The target is the nucleotidyltransferase domain-containing protein from Anaerolineales bacterium.

Target sequence: MVAQPILDNIQRYIHALEQHGLSVSQVALFGSYASGQTNEWSDIDLIVISPSFDGSVSIEDVNLLWHTTLEVDNRIEPIACGQKQWQEDMVTPLLNVARREGIVIKPVAEPA

Starting minibinder sequence: SEEIERMLRVLLEKLRRLRRQIENSASDDDERERARIHGRLSTLALIMAIYVPGDPDFEEIFDRFTDDDSADAILRFIDDFEEFLERYIERLEQ

A model of the two together, with the target as the first chain:
Amino acid sequence: MVAQPILDNIQRYIHALEQHGLSVSQVALFGSYASGQTNEWSDIDLIVISPSFDGSVSIEDVNLLWHTTLEVDNRIEPIACGQKQWQEDMVTPLLNVARREGIVIKPVAEPA
Amino acid sequence: SEEIERMLRVLLEKLRRLRRQIENSASDDDERERARIHGRLSTLALIMAIYVPGDPDFEEIFDRFTDDDSADAILRFIDDFEEFLERYIERLEQ
């Protein structure tokens, strides 16, 4: 399974995105950290799934995802994905890989 | 301006990290890993294009960026993008 420190950093990244106003439905971890074949240089490959990305991904969205990696863990490599795209797009190869080989991680709910 | 410079520095850090990945790929030549690194580099290049629109030096580098995902090609692409970013950032600071 995924090491707890990696899961903690992913949750911190999700929390940071939410603090900046992005609603995160879930993330899909794929690549080296999902397979367990990691080294010091391995990326934490994440698909960030949000209803905010349904329809389009703006330049502000890209800025948010990428700037936030430096606030939390520079190993994180984020890819924006709409909620509907995650559910319905069965032709984009990267999404198929993430569904087949990845691990879905849901945000820990923040107290009201 | 300041927001652009910050994003370009993020991209530079990511390029340097990709260089480490390709240089330290000890289980060698896993075609999936090289394809993954090349795909990440493609993403970085597209983001760069957004932040430096119309820059003729970047357009030349981008036109040379191909789907060749050999380790040597990937390193050459990284060299070109990194050198461009470093010079562009220096201009912004002046």
């Amino acid at each position: 399974m995924v090491a707890q420190p990696i899961l903690d950093n992913i949750q911190r990244y999700i929390h940071a995105l939410e603090q900046h106003g992005l609603s995160v439905s879930q993330v899909a971890l794929f690549g080296s950290y999902a397979s367990g074949q990691t080294n010091e240089w391995s990326d934490i490959d994440l698909i960030v799934i949000s209803p905010s990305f349904d329809g389009s991904v703006s330049i502000e969205d890209v800025n948010l995802l990428w700037h936030t990696t430096l606030e939390v863990d520079n190993r994180i490599e984020p890819i924006a994905c709409g909620q509907k795209q995650w559910q319905e797009d069965m032709v984009t190869p990267l999404l198929n890989v993430a569904r087949r080989e990845g691990i879905v991680i849901k945000p820990v709910a923040e107290p009201a | 301006s300041e927001e652009i410079e910050r994003m370009l520095r993020v991209l530079l850090e990511k390029l340097r990290r990709l260089r480490r990945q390709i240089e330290n790929s000890a289980s060698d030549d896993d075609e999936r890993e090289r394809a993954r690194i090349h795909g990440r580099l493609s993403t970085l290049a597209l983001i760069m294009a957004i932040y430096v629109p119309g820059d003729p030096d970047f357009e030349e580098i981008f036109d040379r960026f191909t789907d060749d995902d050999s380790a040597d090609a990937i390193l050459r692409f990284i060299d070109d993008f990194e050198e461009f970013l470093e010079r562009y950032i220096e201009r912004l600071e002046q």

All structures and binding outcomes described here were computed, not measured.

The first step made two replacements in the binder, R6Y and R36Y, and the variant was expected to be a weaker binder than the starting design. R6 had rested against the target's H67, while R36 had formed a salt bridge with the target's D43. Tyrosine carries no positive charge, so losing that pairing may have mattered, but the variant could not be placed reliably on the target. The starting design remained the baseline.

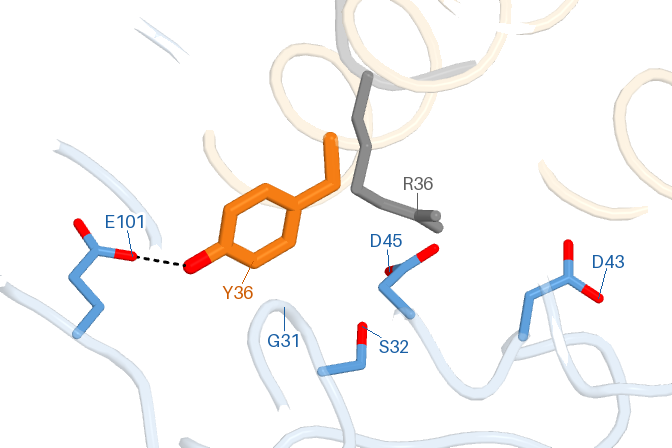
R36Y, with the old side chain in gray, the new one in orange and target residues G31, S32, D43, D45 and E101 in blue. Only one of the repeated predictions is pictured each time, with dashes for its possible hydrogen bonds; the text goes by what most predictions agree on, which may be fewer bonds.

Pairing R6Q with V10A left the expected binding strength about the same. Q6 made no steady contact, and the small alanine kept only the target's L70 from the W66, H67 and L70 patch that valine had covered. Meanwhile, the binder's M7 and K14 gained packing against the target's H67 and N74, respectively, perhaps offsetting the losses. Neither replacement was kept.

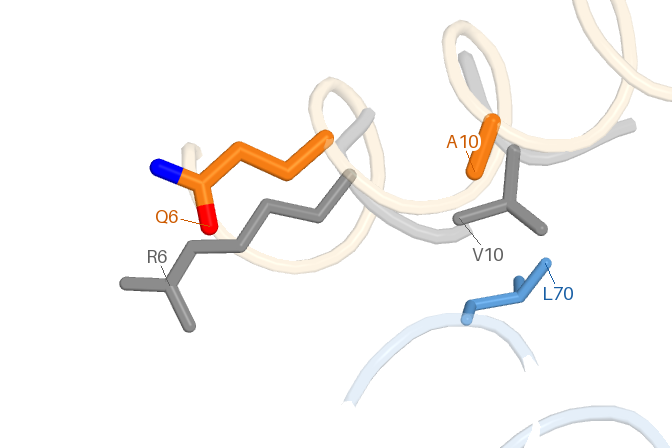
V10A and R6Q, shown with target residue L70.

Next came E13V and Y51F, which together were expected to give a stronger binder. E13 had only grazed the target's N74, whereas valine settled against the target's L70, a natural partner for a nonpolar side chain. F51 preserved the ring's packing with the target's I59 and N63 while giving up tyrosine's hydrogen bond to N63. Better hydrophobic matching may have outweighed both that loss and the loss of a hydrogen bond from binder K14 to target N74. This variant became the baseline.

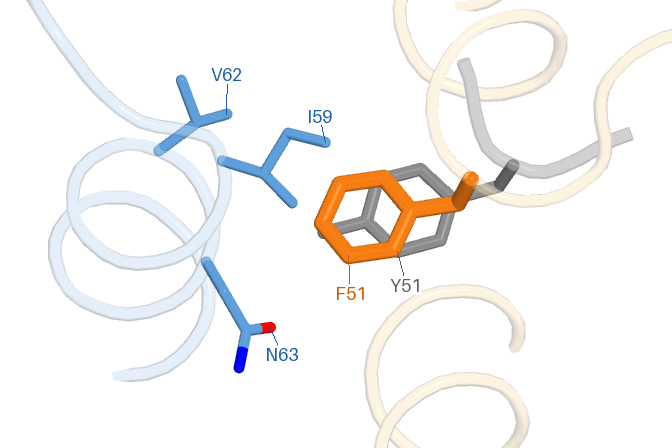
Y51F beside target residues I59, V62 and N63.

With R36Q and F51K, the design was expected to be a far weaker binder, and the baseline stood. No dependable bound structure emerged, leaving only the old contacts as clues. Glutamine removed the charge that had paired with the target's D43, and lysine put a flexible, charged chain where a ring had lain against the target's I59 and N63. Either could have been costly.

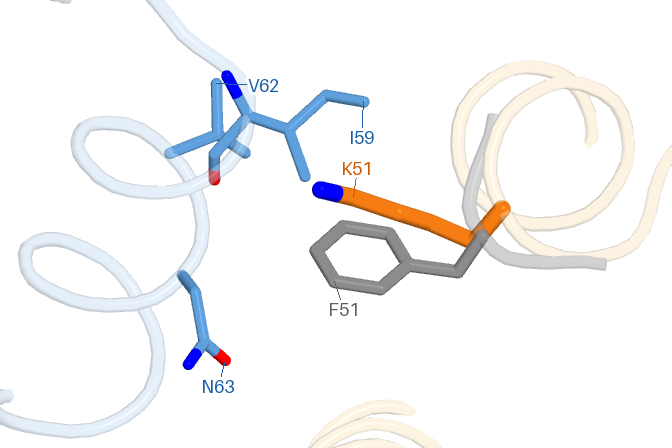
F51K with target residues I59, V62 and N63.

A step combining M7V and F51L also yielded what was expected to be a much weaker binder. In the baseline, both residues touched the target's N63, and F51 also reached its I59. The replacements stayed hydrophobic but were smaller, suggesting that reach and shape mattered as well as oiliness. The variant's own contacts were too uncertain to confirm this, and it was dropped.

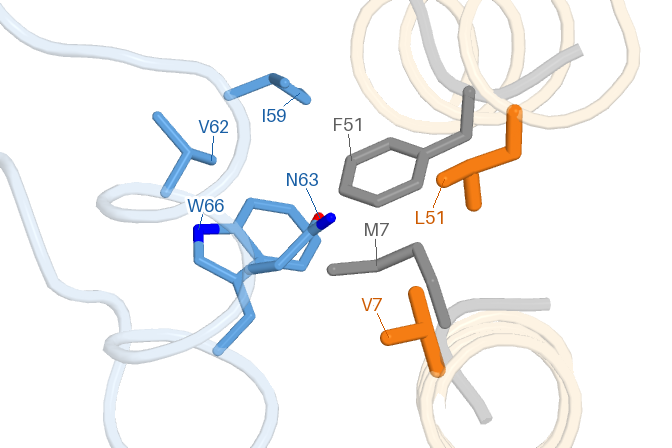
M7V and F51L near target residues I59, V62, N63 and W66.

The variant carrying R17Q and T43I was expected to bind far more weakly than the baseline. R17 had engaged the target's loops through hydrogen bonds to the W41 and S42 backbone, a salt bridge with D43 and packing against R75. A shorter, neutral glutamine probably could not do all of that. The bulkier isoleucine may also have fitted poorly where the binder's T43 had met the target's W66. No reliable complex was obtained, and neither replacement was retained.

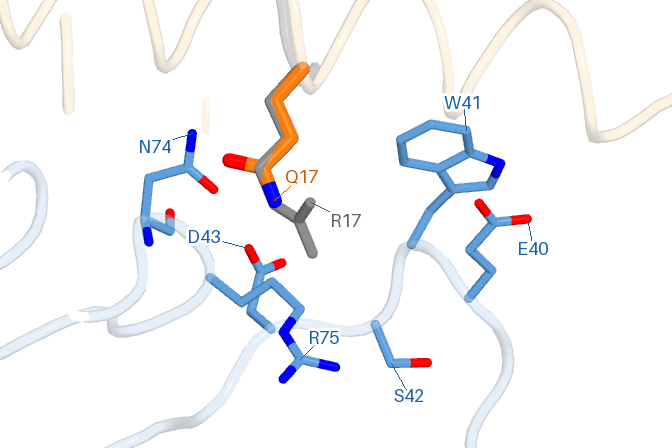
R17Q among target residues E40, W41, S42, D43, N74 and R75.

Making R20E, R40K and I47V together was expected to produce a weaker binder, so the baseline stayed. E20 still lay against the target's W41, and V47 against its W66. The clearest difference was at binder position 40: arginine had formed salt bridges with the target's D43, D45 and E77, but lysine reached only D43 and D45. Arginine's broad charged group may span this acidic cluster better, although the step did not isolate that effect.

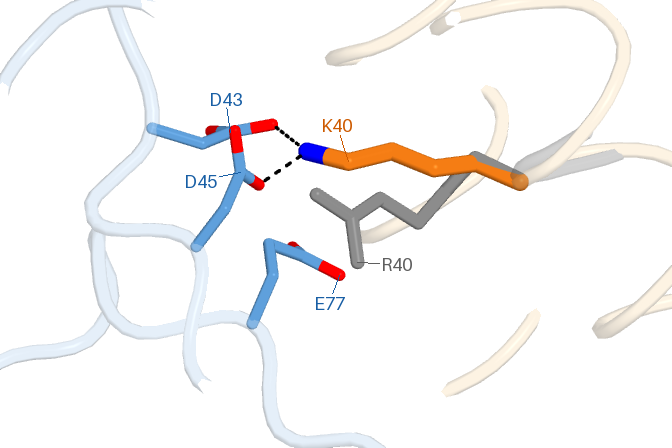
R40K facing target residues D43, D45 and E77.

The following step introduced V13I, K14W and T43G, and a far weaker binder was expected. K14 had lain along the target's W66, hydrogen bonded to T69 and the backbone of N74 and I76, and paired with E77. Tryptophan cannot reproduce that slender shape and charged tip. Glycine also removed a side chain that had touched the target's W66, while isoleucine added bulk beside its L70. Without a trustworthy bound structure, these remained possible causes, and the variant was discarded.

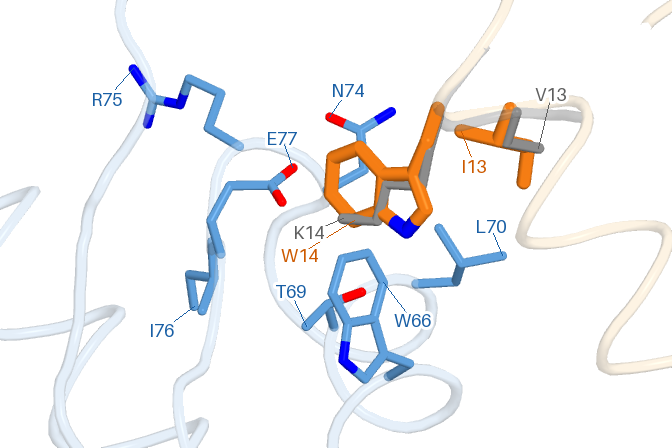
K14W and V13I with target residues including W66, T69, L70, N74 and E77.

R17D, N24M and R36N were likewise expected to make a much weaker binder. Both arginines had formed salt bridges with the target's D43, and N24 had touched its W41. Removing their positive charges and adding a negative one plausibly turned attraction to this loop into repulsion. The variant's placement was unresolved, and the baseline was unchanged.

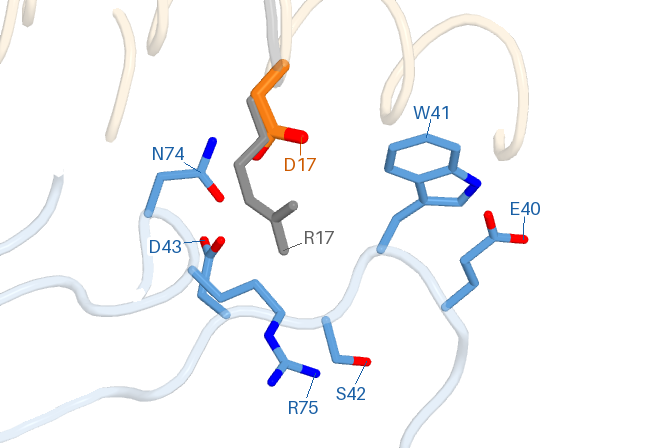
R17D alongside target residues E40, W41, S42, D43, N74 and R75.

After R6D and R20E, the design was expected to be a weaker binder and was set aside. In the baseline, R6 both packed against and hydrogen bonded to the target's H67; the short aspartate merely brushed H67 and N63. E20 kept its contact with the target's W41, and the binder's L11 gained contact with target W66 as binder T43 lost it. Besides the lost reach, extra negative charge may have suited this acidic site poorly.

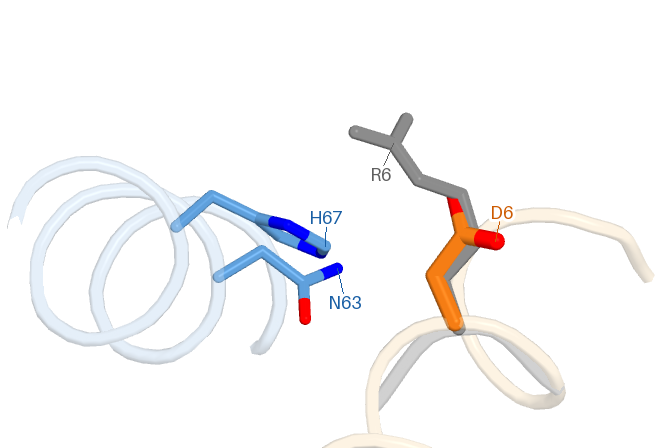
R6D with target residues N63 and H67.

A weaker binder was also expected from K14R, I50R and F51W, none of which was kept. R14 preserved lysine's partners, and R50 still touched the target's I59. W51 gained a hydrogen bond to the target's N63 but left I59. Elsewhere, binder V13 lost target L70, and binder R17 exchanged its hydrogen bonds to the target's W41 and S42 backbone for one to N74. The larger side chains may have shifted the fit across the interface.

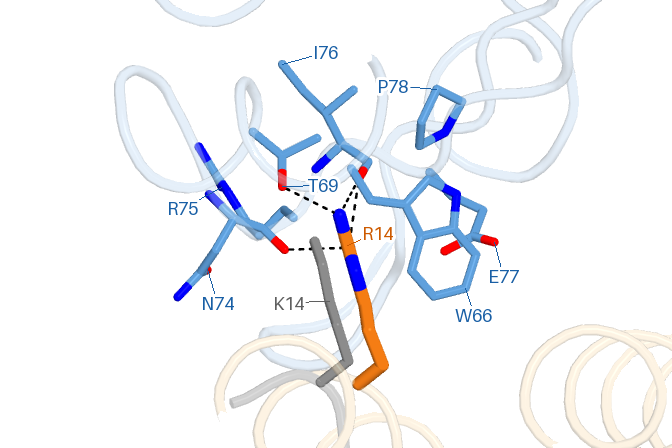
K14R amid target residues including W66, T69, N74, I76 and E77.

Combining R6Q with I47L gave a design expected to be a far stronger binder. Q6 stayed against the target's H67 but hydrogen bonded to its N63 instead. L47 contacted the target's W66, as isoleucine had, while the binder's L44 lost that contact. Leucine's different branching may have suited the ring, though these modest contact changes do not fully explain so large a gain. R6Q had earlier made little difference alongside V10A, but on another baseline, so neither replacement could take sole credit. Both entered the baseline.

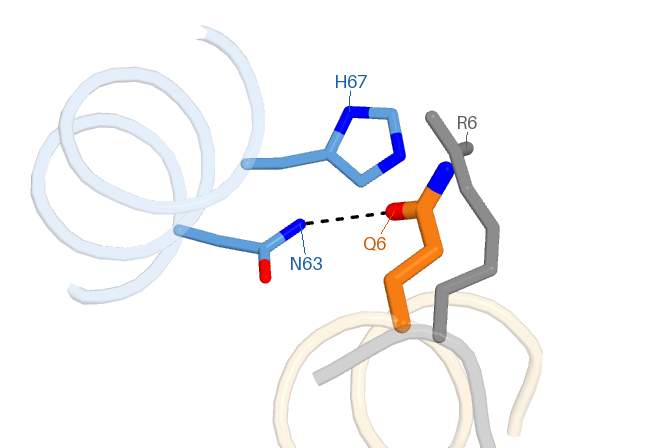
R6Q beside target residues N63 and H67.

The replacements E3D, R9E and V13T were expected to result in a far weaker binder and were not adopted. D3 no longer sat close to the target's like-charged E60, E9 skimmed its L70 much as arginine had, and T13 still packed there. Binder F51 lost target V62, while binder R40 gained packing with target D43. A polar hydroxyl against leucine and a more negative binder could both have hurt, but the contacts alone did not explain the size of the drop.

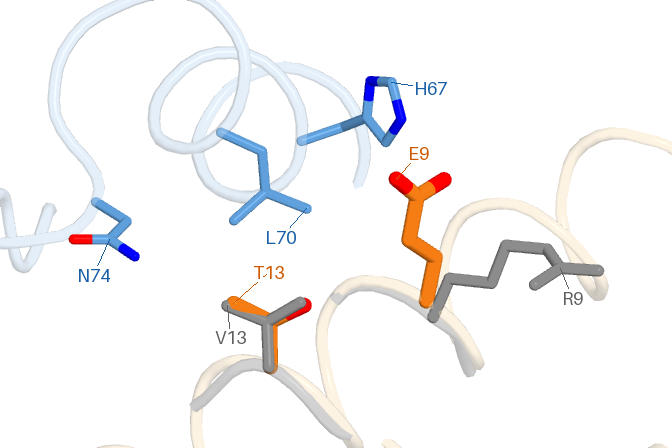
V13T and R9E near target residues H67, L70 and N74.

When Q6R was paired with F51L, the expectation was again a much weaker binder. Q6 had contacted the target's N63 and H67, and F51 had spread across its I59, V62 and N63. As with the earlier variant containing F51L, no convincing bound arrangement was found. That repetition suggested a need for the phenyl ring, though leucine was never tested alone. The baseline held.

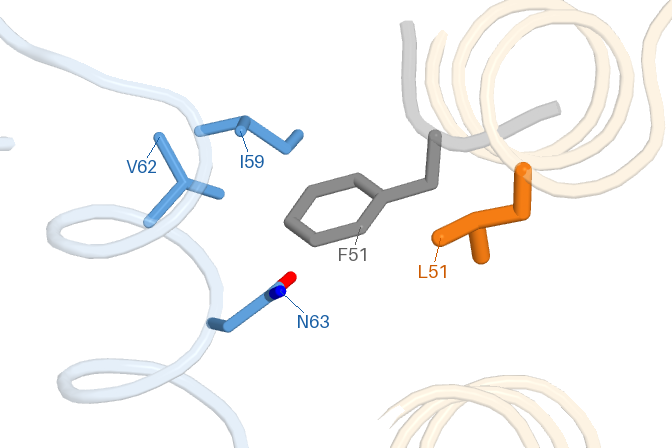
F51L with target residues I59, V62 and N63.

Another step brought in E3N, Q21K and N24H, and this design was expected to be a stronger binder. N3 removed a negative charge near the target's E60 and hydrogen bonded to its N63. K21 kept a hydrogen bond to the target's W41 backbone, added packing there, and formed a salt bridge with D43 where glutamine had made a hydrogen bond. H24 stayed against target W41. Better charge matching may have outweighed the loss of salt bridges from binder K14 to target E77 and from binder R36 to target D43. All three replacements were carried into the baseline.

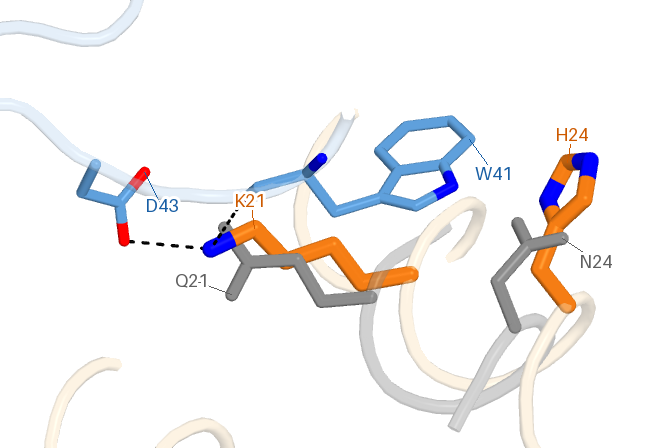
Q21K and N24H next to target residues W41 and D43.

Against that baseline, K14Q with R20E was expected to be a far weaker binder. Q14 still touched the target's W66 and bonded to the N74 backbone, but lacked lysine's hydrogen bonds to T69, the N74 side chain and the I76 backbone. E20 remained on the target's W41, while the binder's N3, K21 and T43 each lost an interaction. This suggested a wider loosening of the interface, and the pair was rejected.

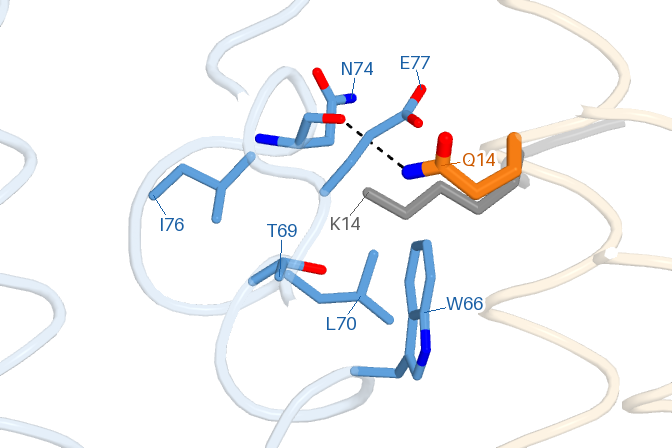
K14Q with target residues W66, T69, L70, N74, I76 and E77.

Joining K14Q to A35L and I50M was also expected to give a much weaker binder. Binder position 35 made no lasting target contact before or after. M50 packed against the target's I59 and V62, where isoleucine had only grazed I59. That addition apparently could not compensate, as Q14 lacked the same hydrogen bonds as before and binder T43 again left target W66. The baseline was retained.

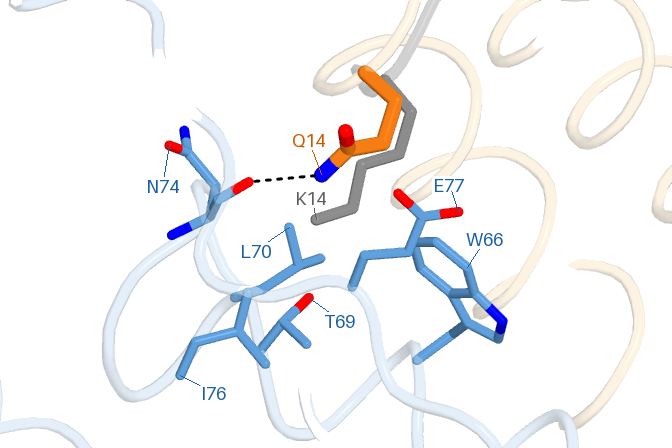
K14Q and the surrounding target residues, including W66, T69, N74 and I76.

With K14Q and Y88Q, a far weaker binder was expected once more, and neither replacement was kept. Binder position 88 had no steady contact with the target in either form, although an effect on the binder's fold could not be excluded. Q14 showed the same reduced bonding, and the binder's V10, K21 and T43 lost interactions too. Similar outcomes with different companions pointed to K14Q as the likely shared cause.

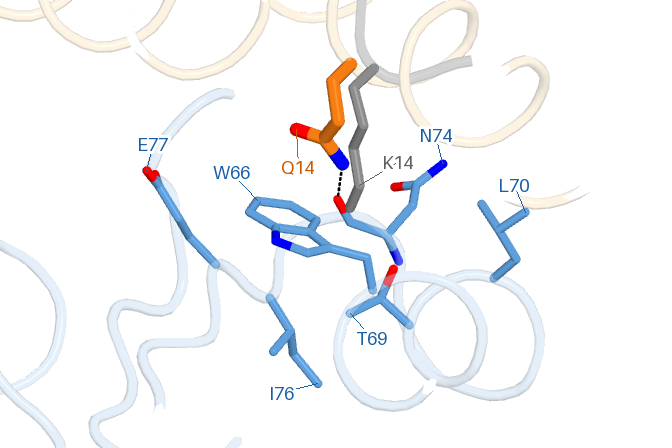
K14Q near target residues including T69, N74, I76 and E77.

The best design overall carried E3N, R6Q, E13V, Q21K, N24H, I47L and Y51F, and was expected to be a far stronger binder than the start, with a confidently modelled interface.

Final sequence: SENIEQMLRVLLVKLRRLRRKIEHSASDDDERERARIHGRLSTLALLMAIFVPGDPDFEEIFDRFTDDDSADAILRFIDDFEEFLERYIERLEQ

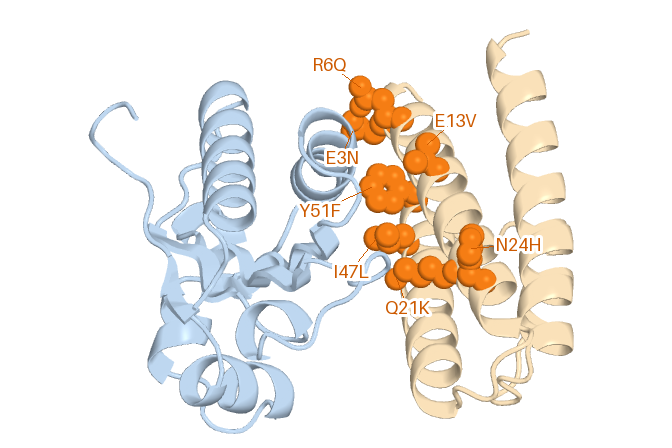
The whole final complex, with the target in pale blue, the binder in pale orange and side chains that differ from the start as orange spheres.

The predictions favored a binder whose first two helices offered nonpolar side chains to the target's helix and positive charges to its acidic patch. Binder residues M7, V10, V13 and L47, helped by T43, covered the surface around the target's W66 and L70. Phenylalanine at binder position 51 spanned the target's I59, V62 and N63, while the neutral amides of binder N3 and Q6 supplied hydrogen bonds to N63.

On the polar side, the predictions favored lysine at binder position 14, bonding to the target's T69, N74 and I76. They also favored long, positive side chains at binder positions 17, 21 and 40 around the target's D43, with R40 extending to its D45 and E77. The binder's R20, K21 and H24 lay against the target's W41.

The clearest replacement to avoid was K14Q. Variants that added negative charge along the first helix, removed arginines facing the acidic patch, or put leucine, lysine or tryptophan at binder position 51 were also expected to be weaker binders. Because every step combined replacements, these individual preferences remained inferences.